# Mutating a minibinder against a Spirochaetales pyrophosphokinase

The starting design is an 88-residue minibinder that sets three helices against a largely helical patch of its target, 2-amino-4-hydroxy-6-hydroxymethyldihydropteridine pyrophosphokinase from Spirochaetales.

Target sequence: MPLVVLGLGSNQGDSLRILEKAVEVLGIILGSLRQASIYETVPLHVTDQPKFFNTAVAGEYSKEPWALLSEIHKVEASFGRDRSKERRWGERTLDIDILLFGDQIIANHPLLEVPHPRLKERRFALEPLLELCPDAIDPASGIQYSGICRALPEQGIRRISGV

Starting binder sequence: DKDVKELFKALKKLFKLIVFDYDNTDLFDIVDILDKIFDAFIRIQKARGFSEEEAKKKYRAFLQSFNDYTHWYADNFGGQRGRRRRRQ

Backbone model:
């Protein structure tokens, strides 16, 4: 059963509670779920943009990557939906990306690309991934993501407590 | 014990939805049930003398155990998640 890693991000509303609840829902979908710390990214020079909050989860998934993508879309919709203004989650924004799906390489641009095509450029995805999977390898190149992450410039990211 | 009854009722409903009715369940409803479970669980722990932070830690552990059980049950006894695979 392949191990999958998902990156989660939120920058609207109560982002920490959105991420916490999303992880709860993902524990229903993925088996043996583990969660990384929450990471905060502060914009370097744009003052109007909200802070970004990111985490990752790792778990087991027995169905195909397209099935997982469909599940992810349903989870995102449940937090971005404006159907019920009495629901405390209905106006919040959540993004979930498939970072890794075992050692699979899927290049069905633009609908499904695994590993995520920009994973190697993004500390906010690599840091939580490496917290969960320190020895993770890019399946295309065989290069460890830890080395790729160390070579990246600073991106305004810090680990925060408090989930 | 009103909170205990509420918690068990919500857990039974969640179990039924995720094990037996998952393909026909709106995840929006699952989020709602999870909120009810959280609220009841926290009230129970606080009534027993635990701080809110202690109660939240206990909740996370409880939910992990619940999820482990539902995955195990689906894999071993069927339900919506496992029913089709075990019949094929």
């Amino acid at each position: 059963m392949p191990l999958v890693v998902l990156g989660l991000g939120s920058n609207q509303g109560d982002s920490l509670r959105i991420l916490e609840k999303a992880v709860e829902v993902l524990g229903i979908i993925l088996g043996s779920l583990r969660q990384a710390s929450i990471y905060e990214t502060v914009p370097l020079h744009v003052t109007d943009q909200p802070k970004f909050f990111n985490t990752a989860v790792a778990g087991e998934y027995s169905k195909e990557p397209w099935a997982l993508l469909s599940e992810i879309h349903k989870v995102e919709a449940s937090f971005g939906r404006d159907r019920s203004k009495e629901r405390r989650w209905g106006e919040r924004t959540l993004d979930i990306d498939i970072l890794l799906f075992g050692d699979q390489i899927i290049a069905n641009h633009p609908l499904l690309e695994v590993p995520h095509p920009r994973l190697k450029e993004r500390r906010f995805a690599l840091e939580p991934l490496l917290e969960l999977c320190p020895d993770a390898i890019d399946p295309a190149s065989g290069i460890q993501y830890s080395g790729i992450c160390r070579a990246l410039p600073e991106q305004g990211i810090r680990r925060i407590s408090g989930v | 014990d009103k909170d205990v009854k509420e918690l068990f009722k919500a857990l039974k409903k969640l179990f039924k939805l995720i094990v037996f009715d998952y393909d026909n369940t709106d995840l929006f409803d699952i989020v709602d049930i999870l909120d009810k479970i959280f609220d009841a669980f926290i009230r129970i722990q606080k009534a027993r003398g635990f701080s809110e932070e202690e109660a939240k830690k206990k909740y996370r552990a409880f939910l992990q155990s619940f999820n482990d059980y539902t995955h195990w049950y689906a894999d071993n006894f069927g339900g919506q998640r496992g029913r089709r695979r075990r019949r094929q």

All structures here are computer models, and effects on binding are predicted by scoring them, not measured.

In binder helix 1, Ile18 rests on target Ile28, and Tyr22 in the following loop hydrogen-bonds to target Glu71. Helix 2 lays Leu27, Phe28, Val31 and Leu34 across a surface that includes target Val25, Val75, Ser78 and Phe79, while its Asp35 forms a salt bridge with target Lys21. From helix 3, Tyr59 and Leu63 meet target Glu24, and Asn67 and His71 cover target Gly27 to Gly31, where a helix gives way to a loop.

Each mutant is made from, and compared with, the best design so far, called the parent. Mutations always refer to the binder.

## 1. p.Ile18Val and p.Tyr22Trp

Predicted affinity increases with p.Ile18Val and p.Tyr22Trp. The smaller Val18 still touches target Ile28. Trp22 retains the hydrogen bond to target Glu71 and now lies against target Ile28 and Ile29. An indole offers both a donor and a broad nonpolar face, which plausibly suits this mixed surface, although neither mutation is tested alone. This mutant becomes the parent.

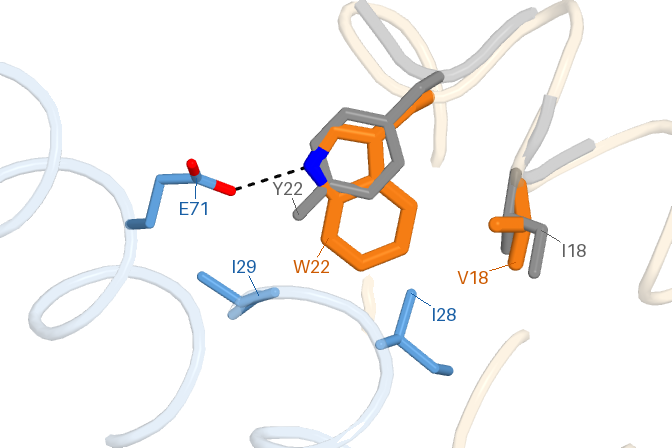
The p.Tyr22Trp and p.Ile18Val sites, with old side chains in gray, new ones in orange, and target Ile28, Ile29 and Glu71 in blue. These views use one predicted model apiece and draw its polar contacts as dashes; the description keeps to bonds found in a majority of the models.

## 2. p.Phe38Asn and p.His71Tyr

The mutant carrying p.Phe38Asn and p.His71Tyr is predicted to bind far more weakly and is discarded. Position 38, in helix 2, only grazes the target with either side chain. His71 hydrogen-bonds to the target backbone at Gly27, Ile28 and Leu30, whereas Tyr71 bonds at Ile29 instead. New backbone bonds form nearby, but binder Asp35 loses a salt bridge to target Arg17, and binder Tyr59 its bond to target Glu24. The longer tyrosine may shift how the binder sits.

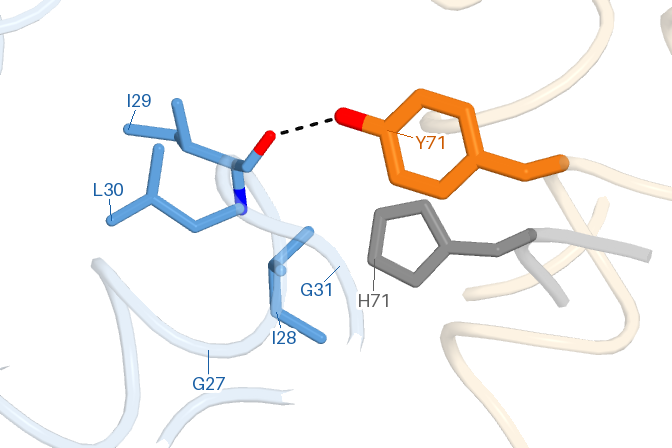
The p.His71Tyr site beside target Gly27 to Gly31.

## 3. p.Leu27Ile and p.Asn67Lys

Together, p.Leu27Ile and p.Asn67Lys are far inferior by the score, so the parent stands. Ile27 keeps target Lys74 and Val75 as neighbours and adds Val25 and Ser78. In the parent, Asn67 hydrogen-bonds to the backbone of target Gly27 and fits against target Ile28. Lys67 gives up both interactions and bonds to the backbone of target Glu24. A long, charged chain may fit poorly here, though either mutation could contribute.

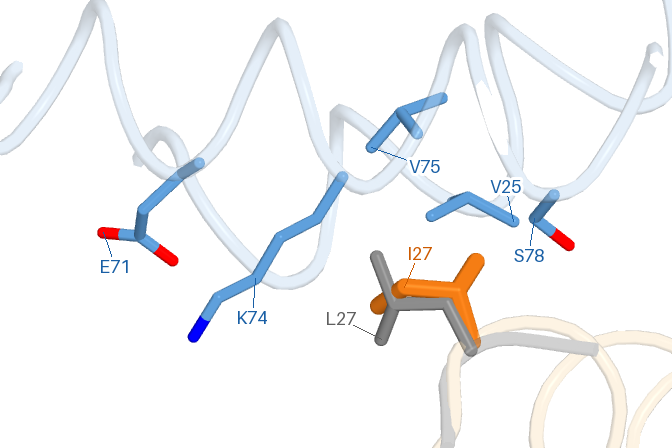
The p.Leu27Ile site with target Val25, Lys74, Val75 and Ser78.

## 4. p.Phe38Glu

With p.Phe38Glu alone, the binder is predicted to bind more tightly. A ring that scarcely reaches target Lys21 becomes a carboxylate that forms a salt bridge with it. Target Glu20 and Glu24 are also close, but the attraction apparently outweighs their repulsion. Glu38 is carried forward.

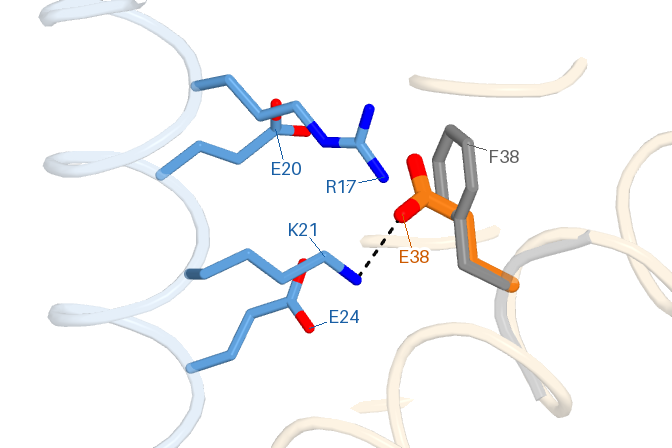
The p.Phe38Glu site among target Arg17, Glu20, Lys21 and Glu24.

## 5. p.Glu38Asp and p.Arg81Asn

Predicted affinity decreases with p.Glu38Asp and p.Arg81Asn, and neither is kept. The shorter Asp38 still pairs with target Lys21. In the binder's tail, Asn81 lets go of the backbone of target Ile28, and binder Arg83 takes over that hydrogen bond. Binder Tyr59 also loses its bond to target Glu24. Reduced reach at either mutated position could be responsible.

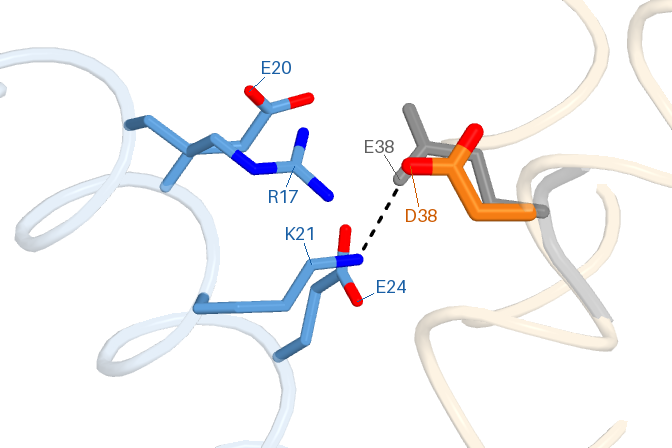
The p.Glu38Asp site with target Arg17, Glu20, Lys21 and Glu24.

## 6. p.Phe8Leu and p.Leu17Lys

Combining p.Phe8Leu with p.Leu17Lys leaves predicted affinity essentially unchanged. Neither helix 1 position has a lasting contact with the target before or after, which probably explains why even a new charge is tolerated. The parent is retained.

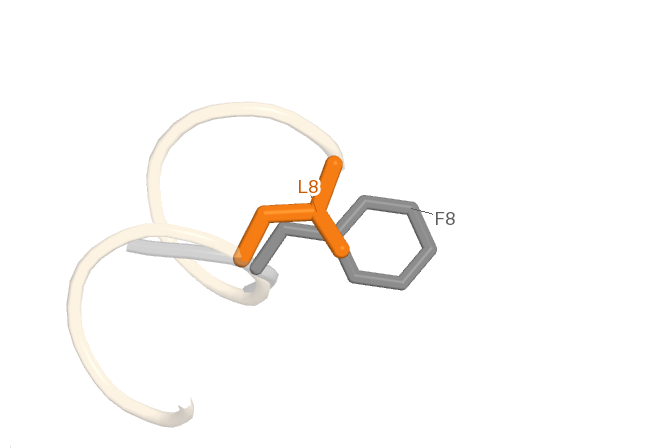
The p.Phe8Leu site, with no target residue near enough to draw.

## 7. p.His71Phe

By the score, p.His71Phe is about level with the parent, and it is not adopted. Phenylalanine cannot make histidine's hydrogen bonds to the target backbone, but its ring lies along target Ile28, Ile29, Leu30 and Gly31. Broader packing seems to repay the lost polar interactions.

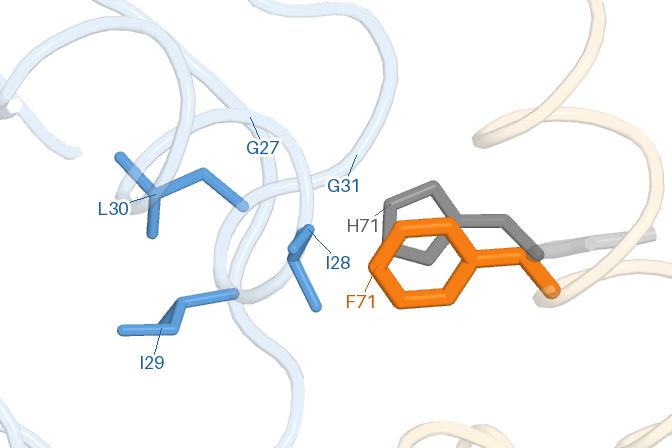
The p.His71Phe site next to target Gly27 to Gly31.

## 8. p.His71Tyr

On its own, p.His71Tyr is inferior by the score and is rejected. The backbone hydrogen bonds disappear, and Tyr71 merely brushes target Met1. Since phenylalanine is tolerated, an aromatic ring is unlikely to be the difficulty. More probably, the extra hydroxyl keeps the ring from settling against the target loop.

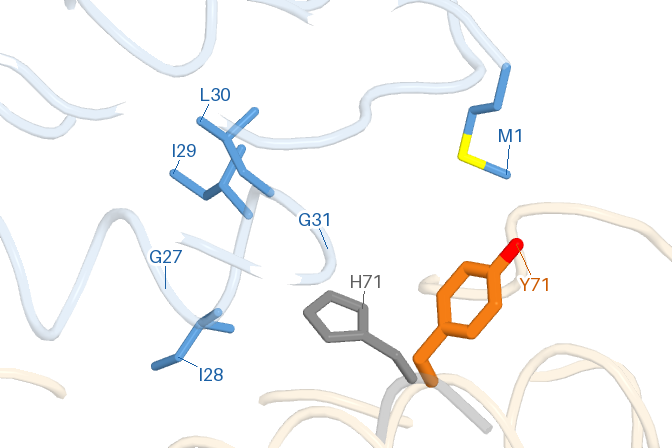
The p.His71Tyr site with target Met1 and Gly27 to Gly31.

## 9. p.Val31Leu and p.Arg83Met

The p.Val31Leu and p.Arg83Met mutant is predicted to bind about as tightly as the parent, which stays. Leu31 reaches target Lys21 and Val25 as well as Phe79. However, binder Leu34 loses its packing against target Glu24 and Val25, and binder Tyr59 its hydrogen bond, so gains and losses may cancel. Tail position 83 stays at the fringe of the interface.

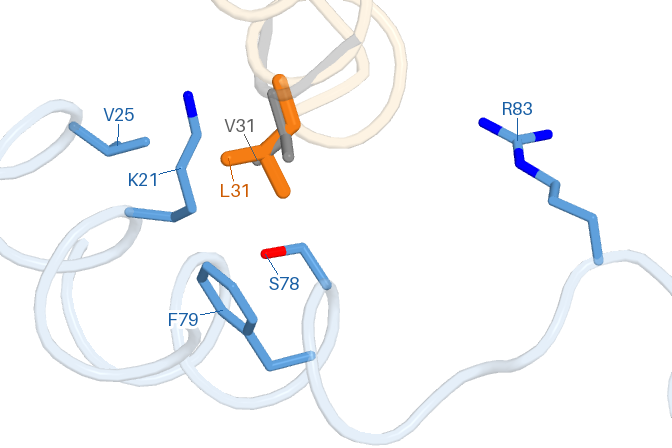
The p.Val31Leu site facing target Lys21, Val25, Ser78 and Phe79.

## 10. p.Leu14Phe

Predicted affinity decreases with p.Leu14Phe, so leucine remains. The larger helix 1 side chain presses on target Ile28, which Leu14 hardly touches. Meanwhile binder Asn67 loses both its contact with that isoleucine and its bond to target Gly27. The new contact appears to displace more valuable ones.

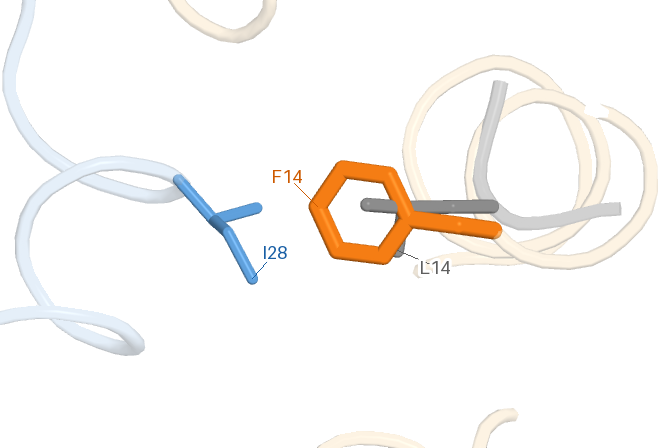
The p.Leu14Phe site and target Ile28.

## 11. p.Glu53Asn and p.Asn67Ser

Introducing p.Glu53Asn and p.Asn67Ser gives a mutant predicted to bind much more weakly, and it is dropped. Position 53, in helix 3, has no stable target contact in either form. Ser67 preserves the backbone bond to target Gly27 but no longer packs against Gly27 or Ile28. This suggests that asparagine's shape matters along with its hydrogen bond, although an indirect effect of position 53 is possible.

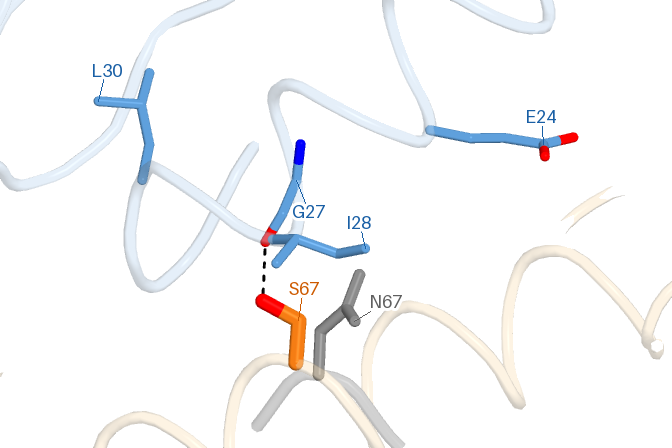
The p.Asn67Ser site with target Glu24, Gly27, Ile28 and Leu30.

## 12. p.Leu34Met and p.Tyr59Phe

The pair p.Leu34Met and p.Tyr59Phe is markedly inferior by the score and goes no further. Met34 keeps leucine's contacts and adds target Ile28. Phe59, lacking a hydroxyl, cannot hydrogen-bond to target Glu24 and nearly loses touch with it. That loss is a plausible cause, but the longer, more flexible methionine may also carry a cost.

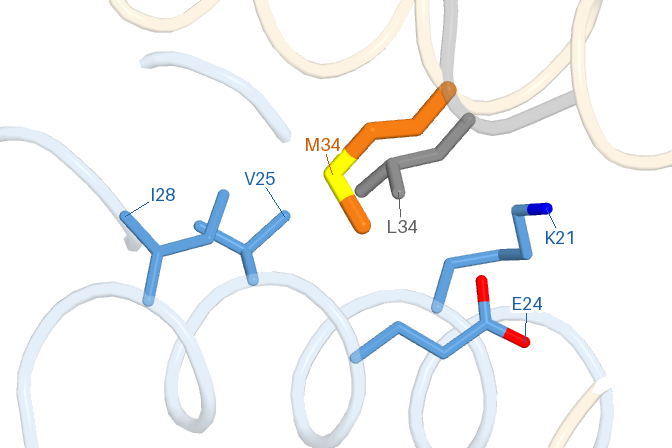
The p.Leu34Met site with target Lys21, Glu24, Val25 and Ile28.

## 13. p.Phe28Arg and p.His71Phe

The mutant with p.Phe28Arg and p.His71Phe is superior by the score and becomes the parent. Phe71 again lies along target Ile28 to Gly31. Binder Arg28 keeps the contact with target Ser78 and loses the one with target Arg83. Because p.His71Phe alone is neutral in the same parent, the gain seems to need Arg28, by itself or in combination. Its contacts do not show why.

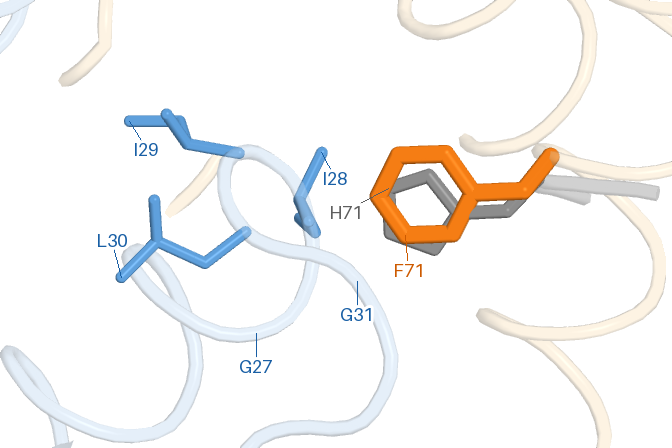
The p.His71Phe site alongside target Gly27 to Gly31.

## 14. p.Asp35Gln and p.Arg81Gln

Predicted affinity holds about steady with p.Asp35Gln and p.Arg81Gln, and the parent is unchanged. Gln35 replaces salt bridges to target Arg17 and Lys21 with a hydrogen bond to the former and packing against the latter. Gln81 loses the backbone bond to target Ile28. Neither original charge seems essential, perhaps partly because binder Glu38 still serves the basic patch.

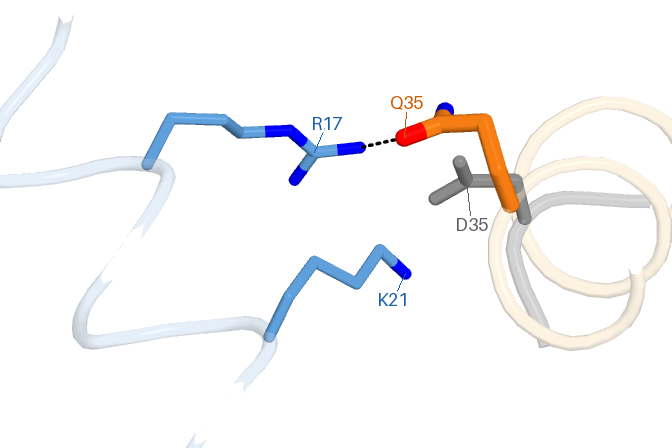
The p.Asp35Gln site with target Arg17 and Lys21.

## 15. p.Leu34Phe and p.Asn67Leu

With p.Leu34Phe and p.Asn67Leu, predicted affinity decreases sharply, and both are set aside. Leu67 has no amide to bond with target Gly27, and it loses contact with target Ile28. Phe34 now reaches that isoleucine, while binder Phe71 leaves it and binder Tyr59 stops packing against target Glu24. Crowding and the missing hydrogen bond may both contribute.

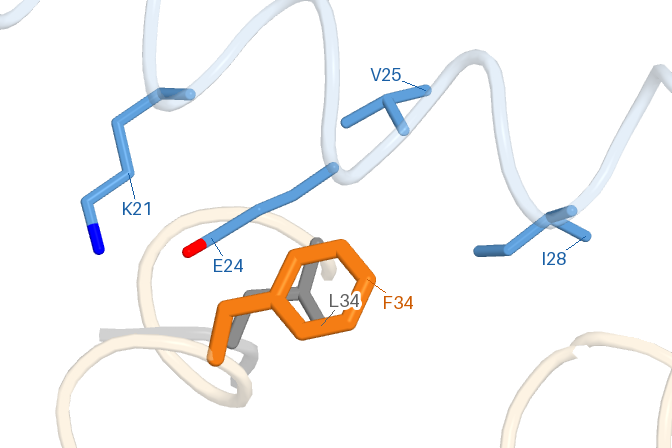
The p.Leu34Phe site with target Lys21, Glu24, Val25 and Ile28.

## 16. p.Arg87Glu

The charge reversal p.Arg87Glu is roughly equal to the parent by the score and is not retained. Neither side chain engages the target consistently, so this end of the tail probably matters little, even though binder Val31 gains a contact with target Lys21.

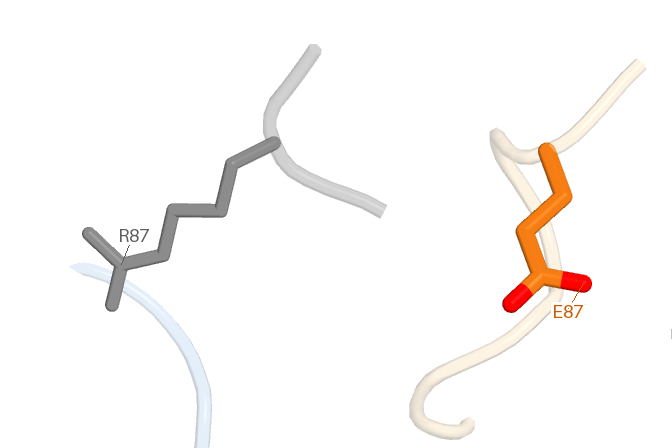
The p.Arg87Glu site, with the old binder overlaid on the new pose and no target residue near enough to draw.

## 17. p.Arg28Ile and p.Leu34Phe

A binder bearing p.Arg28Ile and p.Leu34Phe is predicted to bind far more weakly, and the parent stands. Binder Ile28 contacts target Arg81 in place of Ser78. Phe34 again reaches target Ile28 as binder Phe71 leaves it, and binder Tyr59 loses both its bond and its packing with target Glu24. The resemblance to mutant 15 suggests that the ring is too bulky, though p.Leu34Phe is never tested alone.

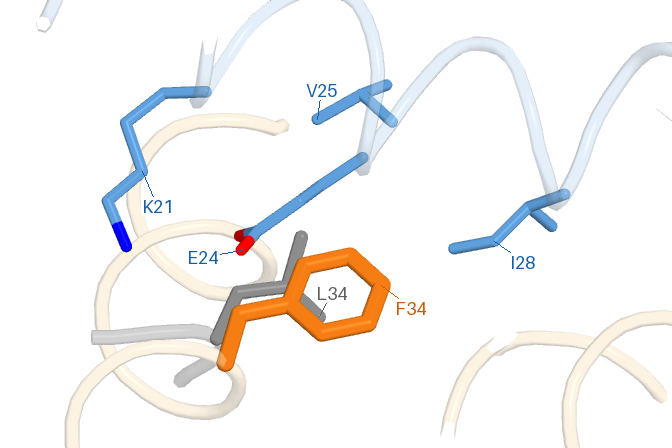
The p.Leu34Phe site amid target Lys21, Glu24, Val25 and Ile28.

## The resulting design and what the target favors

The best design is mutant 13, which accumulates p.Ile18Val, p.Tyr22Trp, p.Phe28Arg, p.Phe38Glu and p.His71Phe. It is predicted to bind far more tightly than the starting design, and its interface is modelled with confidence.

Final binder sequence: DKDVKELFKALKKLFKLVVFDWDNTDLRDIVDILDKIEDAFIRIQKARGFSEEEAKKKYRAFLQSFNDYTFWYADNFGGQRGRRRRRQ

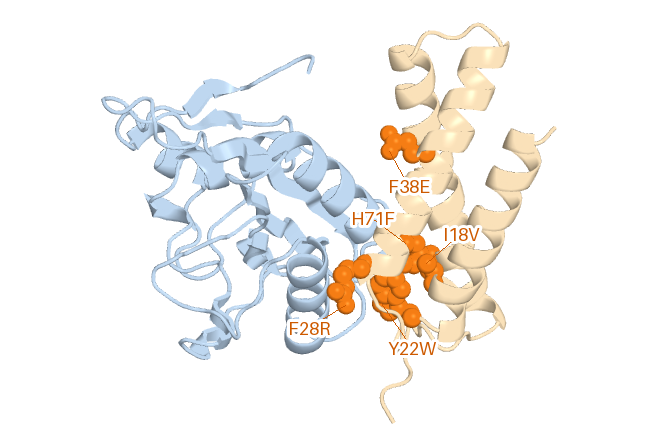
The whole final complex, with the target in pale blue, the binder in pale orange, and side chains that differ from the start as orange spheres.

The predictions favor a binder that surrounds target Ile28 and its neighbours with closely fitted side chains: a small aliphatic residue at 18, tryptophan at 22, asparagine at 67 for both packing and a backbone hydrogen bond, and phenylalanine or histidine at 71. Along helix 2, they favor modest aliphatic residues at 27, 31 and 34, with arginine at 28 when Phe71 is present. Target Arg17 and Lys21 are well met by glutamate at binder position 38 and aspartate or glutamine at 35, and target Glu24 by the hydroxyl of binder Tyr59.

The predictions disfavor tyrosine at binder position 71 and phenylalanine at 14. They also argue against replacing binder Leu34, Tyr59 or Asn67, although that evidence comes from double mutants. Extra bulk near target Ile28 is best avoided wherever it displaces an existing, well-fitted contact.